Client: My target is a peptidase A2 domain-containing protein from Methanosarcinales: MSECIYPYRIIRGVSSPIIPVIIMKGVNMARIYAYVDSGATYSVFSADDAEKLGMDMEMGEPRYLMTGDGGSILIYLHDIKLEIGACTFNAVVGFSDHLGIGFDILGRKSVFERLVFCFDDRREELRILEE

My starting design is an antibody Fv: VH: QVQLVQSGAEVKKPGSSVKVSCKASGYTFKKGQLHWVRQAPGQGLEWMGVIFPNLAFKDYNQRFKGRVTITADESTSTAYMELSSLRSEDTAVYYCARRDPKPTGLGYWGQGTLVTVSS VL: DIVMTQTPLSLSVTPGQPASISCRSSRSLLGSRPHRRLHWYLQKPGQSPQLLIYKAKYRAIGVPDRFSGSGSGTDFTLKISRVEAEDVGVYYCSQKYNLRYTFGQGTKLEIK

This is the structural model for those sequences.
Amino acid sequence: MSECIYPYRIIRGVSSPIIPVIIMKGVNMARIYAYVDSGATYSVFSADDAEKLGMDMEMGEPRYLMTGDGGSILIYLHDIKLEIGACTFNAVVGFSDHLGIGFDILGRKSVFERLVFCFDDRREELRILEE
Amino acid sequence: QVQLVQSGAEVKKPGSSVKVSCKASGYTFKKGQLHWVRQAPGQGLEWMGVIFPNLAFKDYNQRFKGRVTITADESTSTAYMELSSLRSEDTAVYYCARRDPKPTGLGYWGQGTLVTVSS
Amino acid sequence: DIVMTQTPLSLSVTPGQPASISCRSSRSLLGSRPHRRLHWYLQKPGQSPQLLIYKAKYRAIGVPDRFSGSGSGTDFTLKISRVEAEDVGVYYCSQKYNLRYTFGQGTKLEIK
Repeated sequence: MSECIYPYRIIRGVSSPIIPVIIMKGVNMARIYAYVDSGATYSVFSADDAEKLGMDMEMGEPRYLMTGDGGSILIYLHDIKLEIGACTFNAVVGFSDHLGIGFDILGRKSVFERLVFCFDDRREELRILEE
Repeated sequence: QVQLVQSGAEVKKPGSSVKVSCKASGYTFKKGQLHWVRQAPGQGLEWMGVIFPNLAFKDYNQRFKGRVTITADESTSTAYMELSSLRSEDTAVYYCARRDPKPTGLGYWGQGTLVTVSS
Repeated sequence: DIVMTQTPLSLSVTPGQPASISCRSSRSLLGSRPHRRLHWYLQKPGQSPQLLIYKAKYRAIGVPDRFSGSGSGTDFTLKISRVEAEDVGVYYCSQKYNLRYTFGQGTKLEIK
């Protein structure tokens, strides 16, 4: 078993579990920062992130996701590779134009199914355990 | 190259239905988005809906919800748009158009199908 | 429920002179970089529409460089530096959002 420890990042005065992620498609790659969100079913990244990977975002599988206020957003599902900590794996990730000034989000599908996340608010650290 | 060939003009009575076909060639049909747009005589363009043929995913302009049905047959690379409960206001040229990954707009259009709704 | 408004609705131009068409969205285009969702189309007489400019500023394949697009936010412009006889037709701006297209009402360009 390996363990990676990431300090929380302070965003607008709030210490948050935001970590670096390498995203990859074919020969293209980019480094992003994503909020680790156990309440999200899918990981959702920005349209700008899709562009960094040379992807046509809208050619992915469209899905409506419900938001916390009862509304919905349209995402487009794509298969990409993620590197989180020491782990590189294939994931199904949504991309969306609706991520205004928010962060990219890591959700449960393809990610929490592969990695164990420990939120240590006392130390303000995110611990990642992989198998 | 990419071609979209539509079925011929039709004359329909009010209250009936019309089904316009759009045969695609020159690309992998199931990997695209196919849109339907209409244009009434002397008027502008009005978006009707979209289909992803390989996903059975569809979305419609709410003005037409309940009256428009978009389908696709991957074996023949053909999409269909059916408009029911026709009214005289539905007299228009109906276009299919492919959303092109590069450029990202509606880059390829069918020739149009005139549907005339009259008594 | 976004309305795309074009001005002027009709334009009569002497050959060789410039032309300019404006397109305004009733609301800010959603998401980052709204210019990415704005496109221009030309419909020549008796023809299907054709893509002219995509992402507000890029020319589609085969479009002469006398055509240019610009703008951001809610206000976008199509310019023709020297109008030619083949440019006659109706110009439409469009916004795409969540797979849905909304078109402007069109600007008819004619030769004097």

How does it sit on the target?

Consultant: The structures and binding effects discussed here are all computed, and none is measured. Numbering runs sequentially along each chain, and binder residues carry a VH or VL label.

Basic side chains meet an acidic surface. VH Arg99 forms salt bridges with target Asp56 and Glu58, and VL Lys96 also pairs with Glu58, whose backbone hydrogen-bonds to VH Gln33. VL Arg33 and VL Arg36 pair with target Asp48, the latter also with Glu51.

VH Phe52, Leu55 and Phe57 cover target Glu61, Pro62 and Tyr64, while VH Asp59 hydrogen-bonds to that tyrosine. VL Tyr97, Asn98 and Leu99 lie against target Leu74, Tyr76 and His98.

Client: Is binding enhanced by VH Pro101Ala with VL Leu99Pro?

Consultant: Yes, it is predicted to be enhanced, and this mutant becomes the working design. In CDR-H3, VH Ala101 rests against target Met59, which the proline only grazed. In CDR-L3, VL Pro99 keeps target Leu74 but gives up Tyr76, which VH Phe52 picks up. Removing one proline and adding another may help the loops settle, though neither mutation can be credited alone.

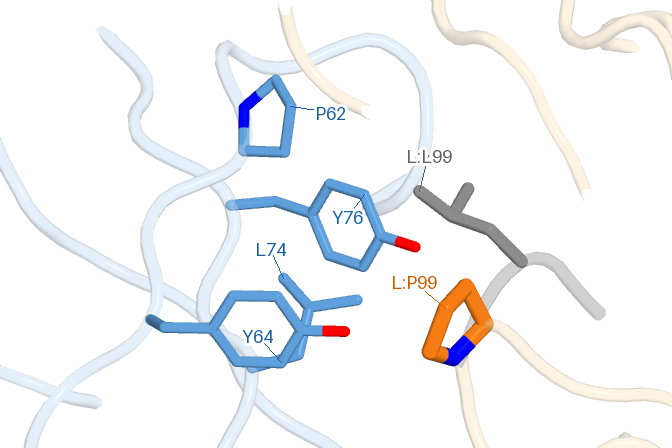
VL Leu99Pro beside target Pro62, Tyr64, Leu74 and Tyr76, with the old side chain gray, the new one orange and target residues blue. The close-ups each come from a single predicted structure, whose polar contacts are dashed; the text counts only contacts that most of the models share.

Client: Does VH Arg99Tyr with VL Arg36Tyr gain or lose affinity against the working design?

Consultant: It loses a great deal of predicted affinity and is dropped. The tyrosines still touch target Glu58 and Glu51, respectively, but VH 99 loses its salt bridges to Asp56 and Glu58, and VL 36 those to Asp48 and Glu51. Neutral rings are probably poor substitutes for positive charge among these carboxylates.

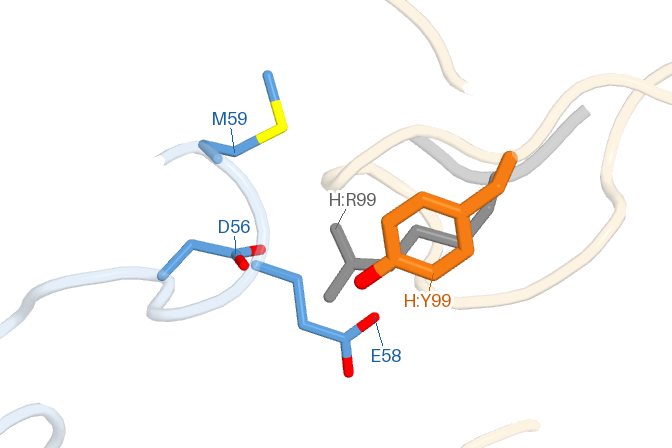
VH Arg99Tyr with target Asp56, Glu58 and Met59.

Client: In your view, is VH Ala101Gly with VL Arg33Pro a gain or a loss?

Consultant: Seemingly a loss, as modelled, so the working design stays. VH Gly101 no longer reaches target Met59. In CDR-L1, VL Pro33 only skims target Ala47 and Asp48, where arginine paired with Asp48 and Glu51. Glycine loosens a backbone and proline constrains it, so loop shape may matter as much as the missing contacts.

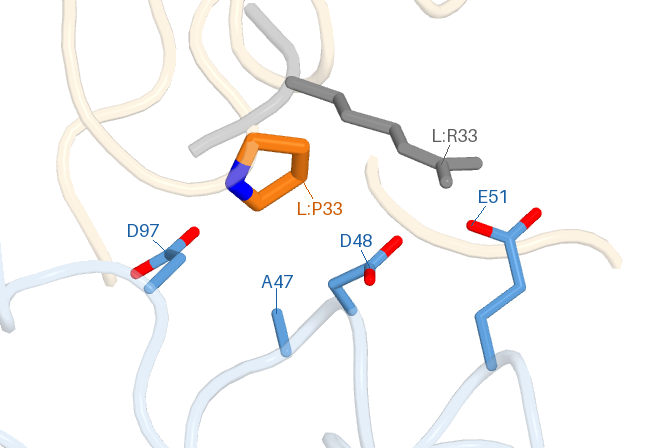
VL Arg33Pro with target Ala47, Asp48, Glu51 and Asp97.

Client: Is VH Gln33Tyr with VH Phe52Val expected to enhance or reduce affinity?

Consultant: It is expected to reduce it, and neither mutation is kept. In CDR-H1, VH Tyr33 lies against target Glu58 and hydrogen-bonds to its backbone. In CDR-H2, VH Val52 loses the ring's contacts with target Pro62 and Tyr76 and finds no lasting replacement. Valine may simply be too short to reach the surface.

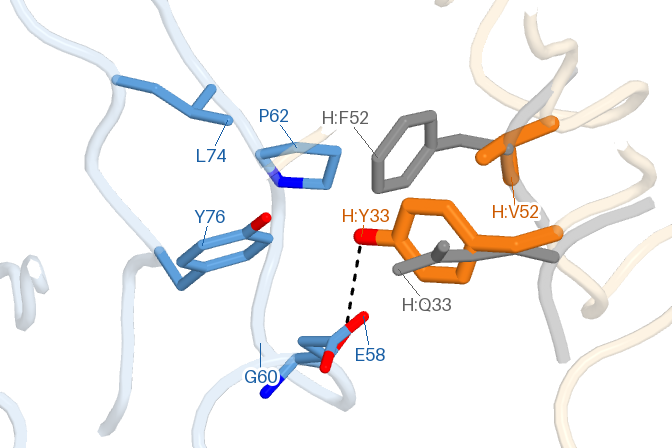
VH Gln33Tyr and VH Phe52Val with target Glu58, Pro62 and Tyr76.

Client: Would VH Lys31Tyr with VL Tyr97Asn tighten or loosen the grip?

Consultant: Loosen it, by prediction, so the working design stands. VH Tyr31 in CDR-H1 makes fuller contact with target Met59, while VL Asn97 exchanges packing against target His98 for a hydrogen bond. An exposed hydrogen bond may not repay the loss of an aromatic ring, but either mutation could be responsible.

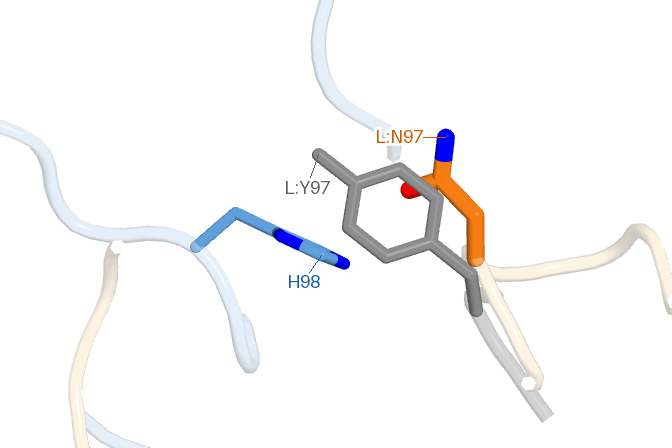
VL Tyr97Asn with target His98.

Client: Does VH Asp100Glu enhance binding?

Consultant: No, predicted binding is essentially unaltered, and the aspartate stays. This CDR-H3 residue has no lasting target contact, and the longer glutamate, carrying the same charge, merely brushes target Asp56.

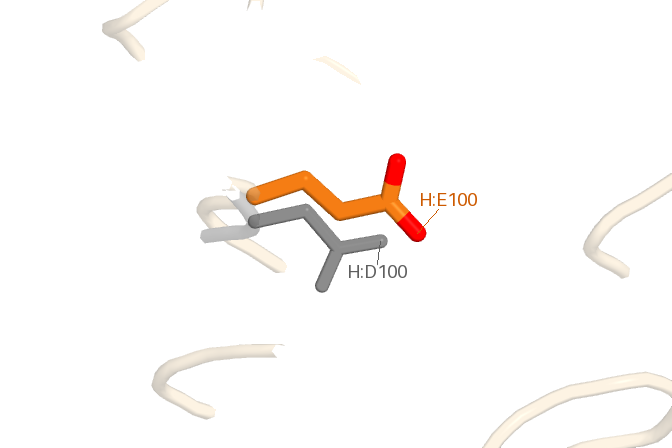
VH Asp100Glu, with no target residue near enough to be drawn.

Client: Does VH Leu55Trp gain or lose affinity?

Consultant: It gains predicted affinity and joins the working design. The leucine in CDR-H2 had no stable contact left. Tryptophan spreads across target Gly60, Glu61 and Pro62 and hydrogen-bonds to the Gly60 backbone. Glycine leaves the main chain accessible, which plausibly suits a flat ring bearing an NH donor. The gain comes despite a lost hydrogen bond between VH Asn54 and target Glu61.

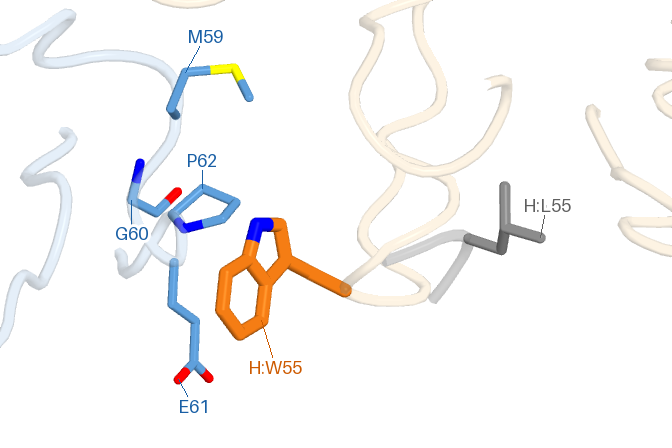
VH Leu55Trp with target Met59, Gly60, Glu61 and Pro62, the old binder laid onto the new pose.

Client: Would you call VH Lys31Asp with VL Arg37Leu a gain or a loss?

Consultant: A gain, the predictions suggest, and both mutations carry forward. VH 31 touches target Met59 before and after. In CDR-L1, VL Leu37 stays against target Asp97 and His98 but lacks arginine's salt bridge and backbone hydrogen bond to Asp97. VL Arg36 now pairs with that aspartate, and VH Trp55 adds a hydrogen bond to the target Met59 backbone. Leucine may supply the fit while its neighbour supplies the charge, though the two mutations' shares are unknown.

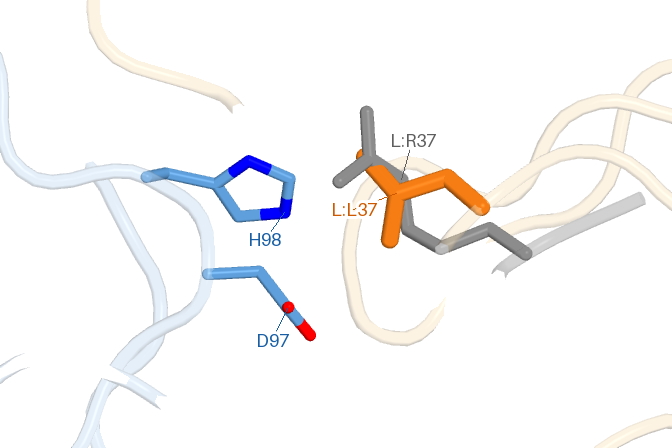
VL Arg37Leu with target Asp97 and His98.

Client: Is VL Arg36Lys expected to be affinity-enhancing or affinity-reducing?

Consultant: It is expected to be neither, so arginine stays. Lysine keeps the salt bridges to target Asp48 and Glu51 while letting go of Ala47 and Asp97. A positive charge beside this acidic helix appears sufficient.

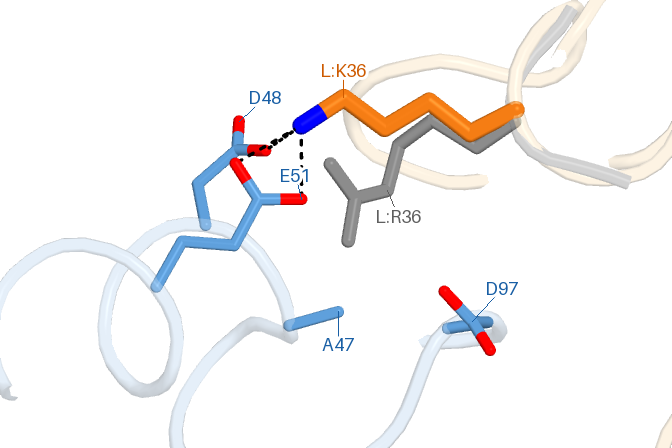
VL Arg36Lys with target Ala47, Asp48, Glu51 and Asp97.

Client: Would VL Arg33Ser together with VL Arg36Lys tighten or loosen the grip?

Consultant: Likely neither, as modelled, and the pair is not adopted. The lysine behaves as before, and VL Ser33 replaces a salt bridge to target Asp48 with a hydrogen bond. Charge at VL 33 therefore looks dispensable, which suggests the earlier mutant with proline there suffered from the proline itself or from its companion, VH Gly101.

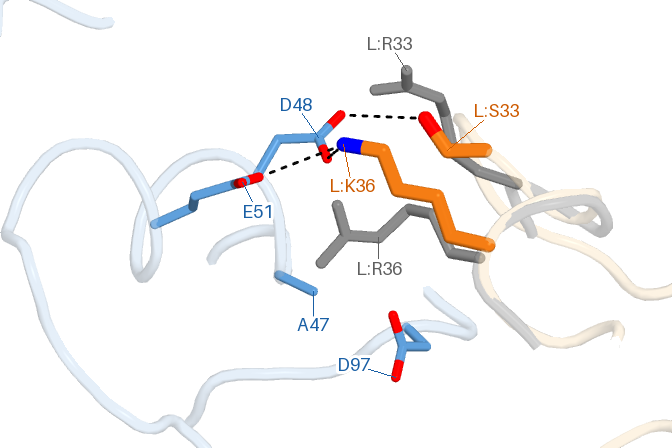
VL Arg36Lys and VL Arg33Ser with target Ala47, Asp48, Glu51 and Asp97.

Client: Is binding enhanced by VH Phe29Ile with VL Arg33Ser?

Consultant: No, computed binding is essentially unaltered, and the working design remains. Neither residue at VH 29 in CDR-H1 engages the target. VL Ser33 and VL Ser32 both hydrogen-bond to target Asp48, perhaps offsetting its lost salt bridges with VL Arg33 and VL Arg36.

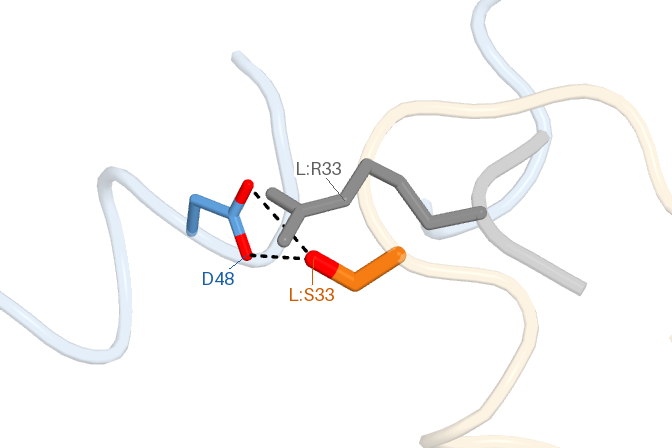
VL Arg33Ser with target Asp48.

Client: Does VH Thr28Asn with VL Arg33Ser gain or lose affinity?

Consultant: Neither; predicted affinity is conserved, and nothing carries forward. VH 28, also in CDR-H1, makes no lasting contact either way. VL Ser33 again hydrogen-bonds to target Asp48, and VL Arg36 again loses its salt bridge there. That aspartate seems to tolerate a neutral polar partner.

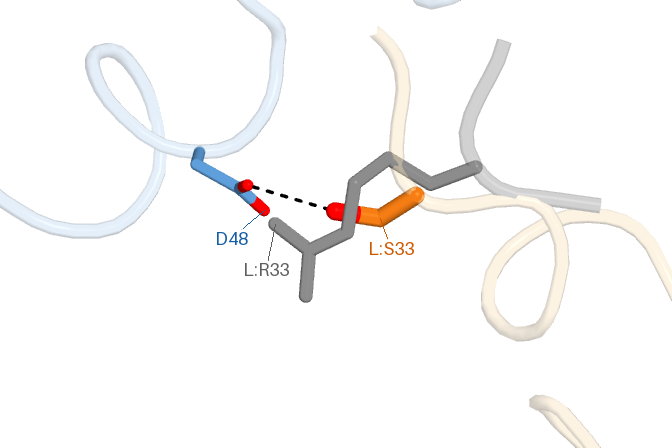
VL Arg33Ser beside target Asp48.

Client: Is VL Leu37Phe a gain or a loss, in your view?

Consultant: Seemingly a loss in predicted binding, so leucine stays. Phenylalanine retains target Asp97 but loses His98. Elsewhere, hydrogen bonds disappear from VH Trp55 to the target Met59 backbone and from VL Tyr97 to the target Ser72 backbone. The larger, rigid ring probably fits poorly and shifts the wider interface.

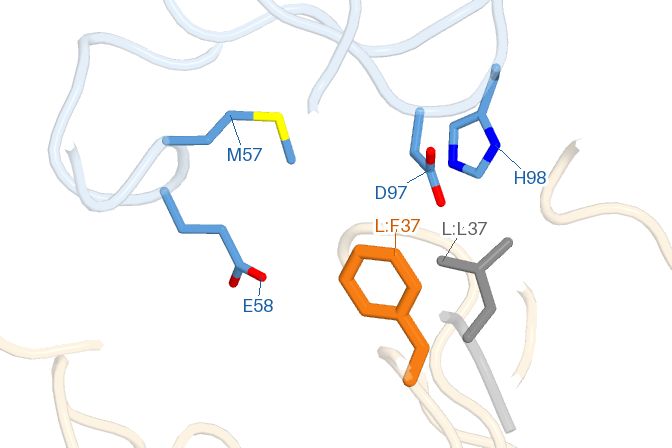
VL Leu37Phe with target Met57, Glu58, Asp97 and His98.

Client: Should I expect VL Leu37Ser with VL Arg100Val to enhance or reduce affinity?

Consultant: It is expected to reduce it sharply, and the mutant is set aside. VL Ser37 loses contact with target Asp97 and His98, and the salt bridge from VL Arg36 to Asp97 goes too. Serine may leave this space underfilled. VL Arg100 in CDR-L3 only grazed target Tyr64, and valine has no lasting contact, but an effect on loop support cannot be excluded.

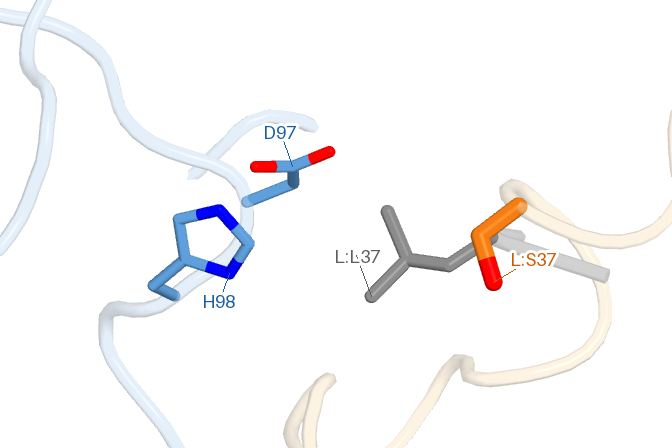
VL Leu37Ser with target Asp97 and His98.

Client: Would VH Phe52Asn with VL Pro99Leu tighten or loosen the grip?

Consultant: Loosen it, according to the prediction, so neither is kept. VH Asn52 leaves target Pro62 and Tyr76 and scarcely reaches Glu58. The restored VL Leu99 touches target Tyr76 as well as Leu74, but VL Asn98 loses its hold on that tyrosine. Either the missing ring or a rearranged CDR-L3 could explain the decline.

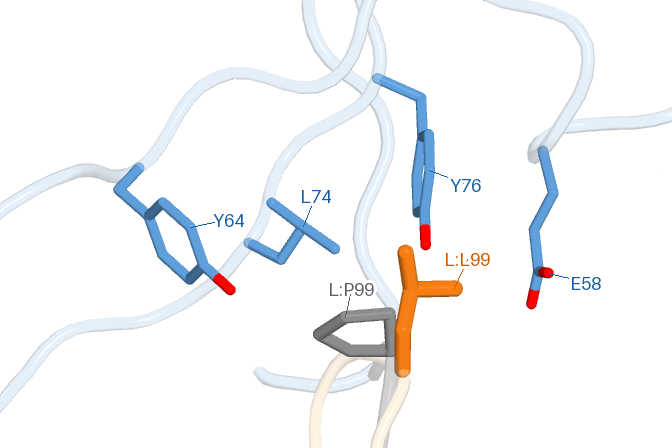
VL Pro99Leu with target Glu58, Tyr64, Leu74 and Tyr76.

Client: Is binding enhanced by VH Gln33Tyr with VL Ser32Glu?

Consultant: No, it is predicted to be essentially unaltered, and the working design stands. VH Tyr33 again lies against target Glu58, moving the hydrogen bond to its backbone. VL Glu32 loses serine's faint contacts with target Asp97 and Leu99.

Tolerance of the tyrosine here points to VH Phe52Val as the likelier cause of the earlier loss. VH Phe52 also shifts from target Pro62 and Tyr76 to Met59, so having the ring may matter more than its exact partners.

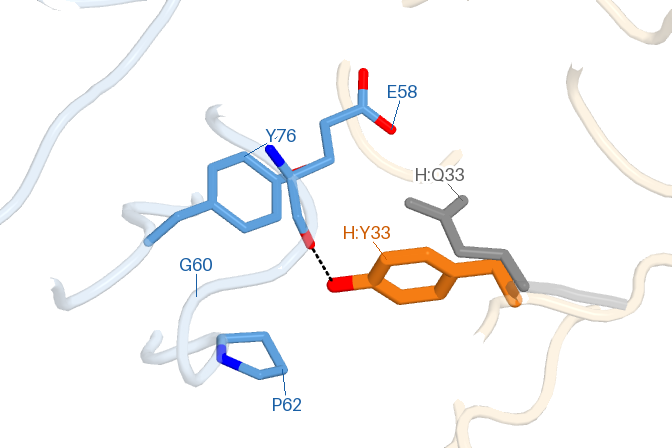
VH Gln33Tyr with target Glu58, Gly60, Pro62 and Tyr76.

Client: Which design comes out best overall?

Consultant: The working design carrying VH Lys31Asp, Leu55Trp and Pro101Ala with VL Arg37Leu and Leu99Pro. It is predicted to bind far better than the start, and its interface is modelled with confidence.

Its sequence is: VH: QVQLVQSGAEVKKPGSSVKVSCKASGYTFKDGQLHWVRQAPGQGLEWMGVIFPNWAFKDYNQRFKGRVTITADESTSTAYMELSSLRSEDTAVYYCARRDAKPTGLGYWGQGTLVTVSS VL: DIVMTQTPLSLSVTPGQPASISCRSSRSLLGSRPHRLLHWYLQKPGQSPQLLIYKAKYRAIGVPDRFSGSGSGTDFTLKISRVEAEDVGVYYCSQKYNPRYTFGQGTKLEIK

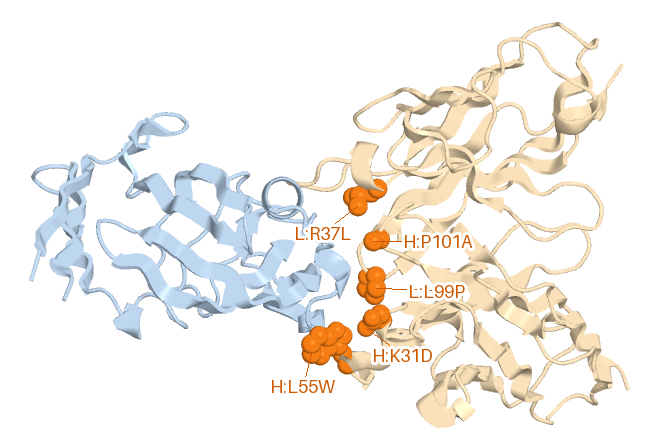
The whole final complex, with the target pale blue, the binder pale orange and side chains that differ from the start as orange spheres.

Client: What does this target want from a binder?

Consultant: The predictions favor positive charge facing its acidic patches: VH Arg99 at target Asp56 and Glu58, and arginine or lysine at VL 36 beside target Asp48 and Glu51. Serine is enough at VL 33.

They also favor aromatic cover from target Gly60 to Tyr64. VH Trp55 has the clearest support, combining packing with backbone hydrogen bonds, alongside VH Phe52 and the unvaried VH Phe57. Around target Asp97 and His98, they favor a medium-sized aliphatic residue, VL Leu37, together with VL Tyr97 and VL Asn98. VL Pro99 against target Leu74, VH Ala101 against Asp56 and VH Asp31 against Met59 belong to favorable pairs, with their individual value unresolved.

They argue against phenylalanine at VL 37 and, most strongly, against replacing both VH Arg99 and VL Arg36 with tyrosine or combining VL Ser37 with VL Val100. Other paired mutants suggest caution about removing the rings at VH 52 or VL 97, or placing glycine at VH 101 and proline at VL 33.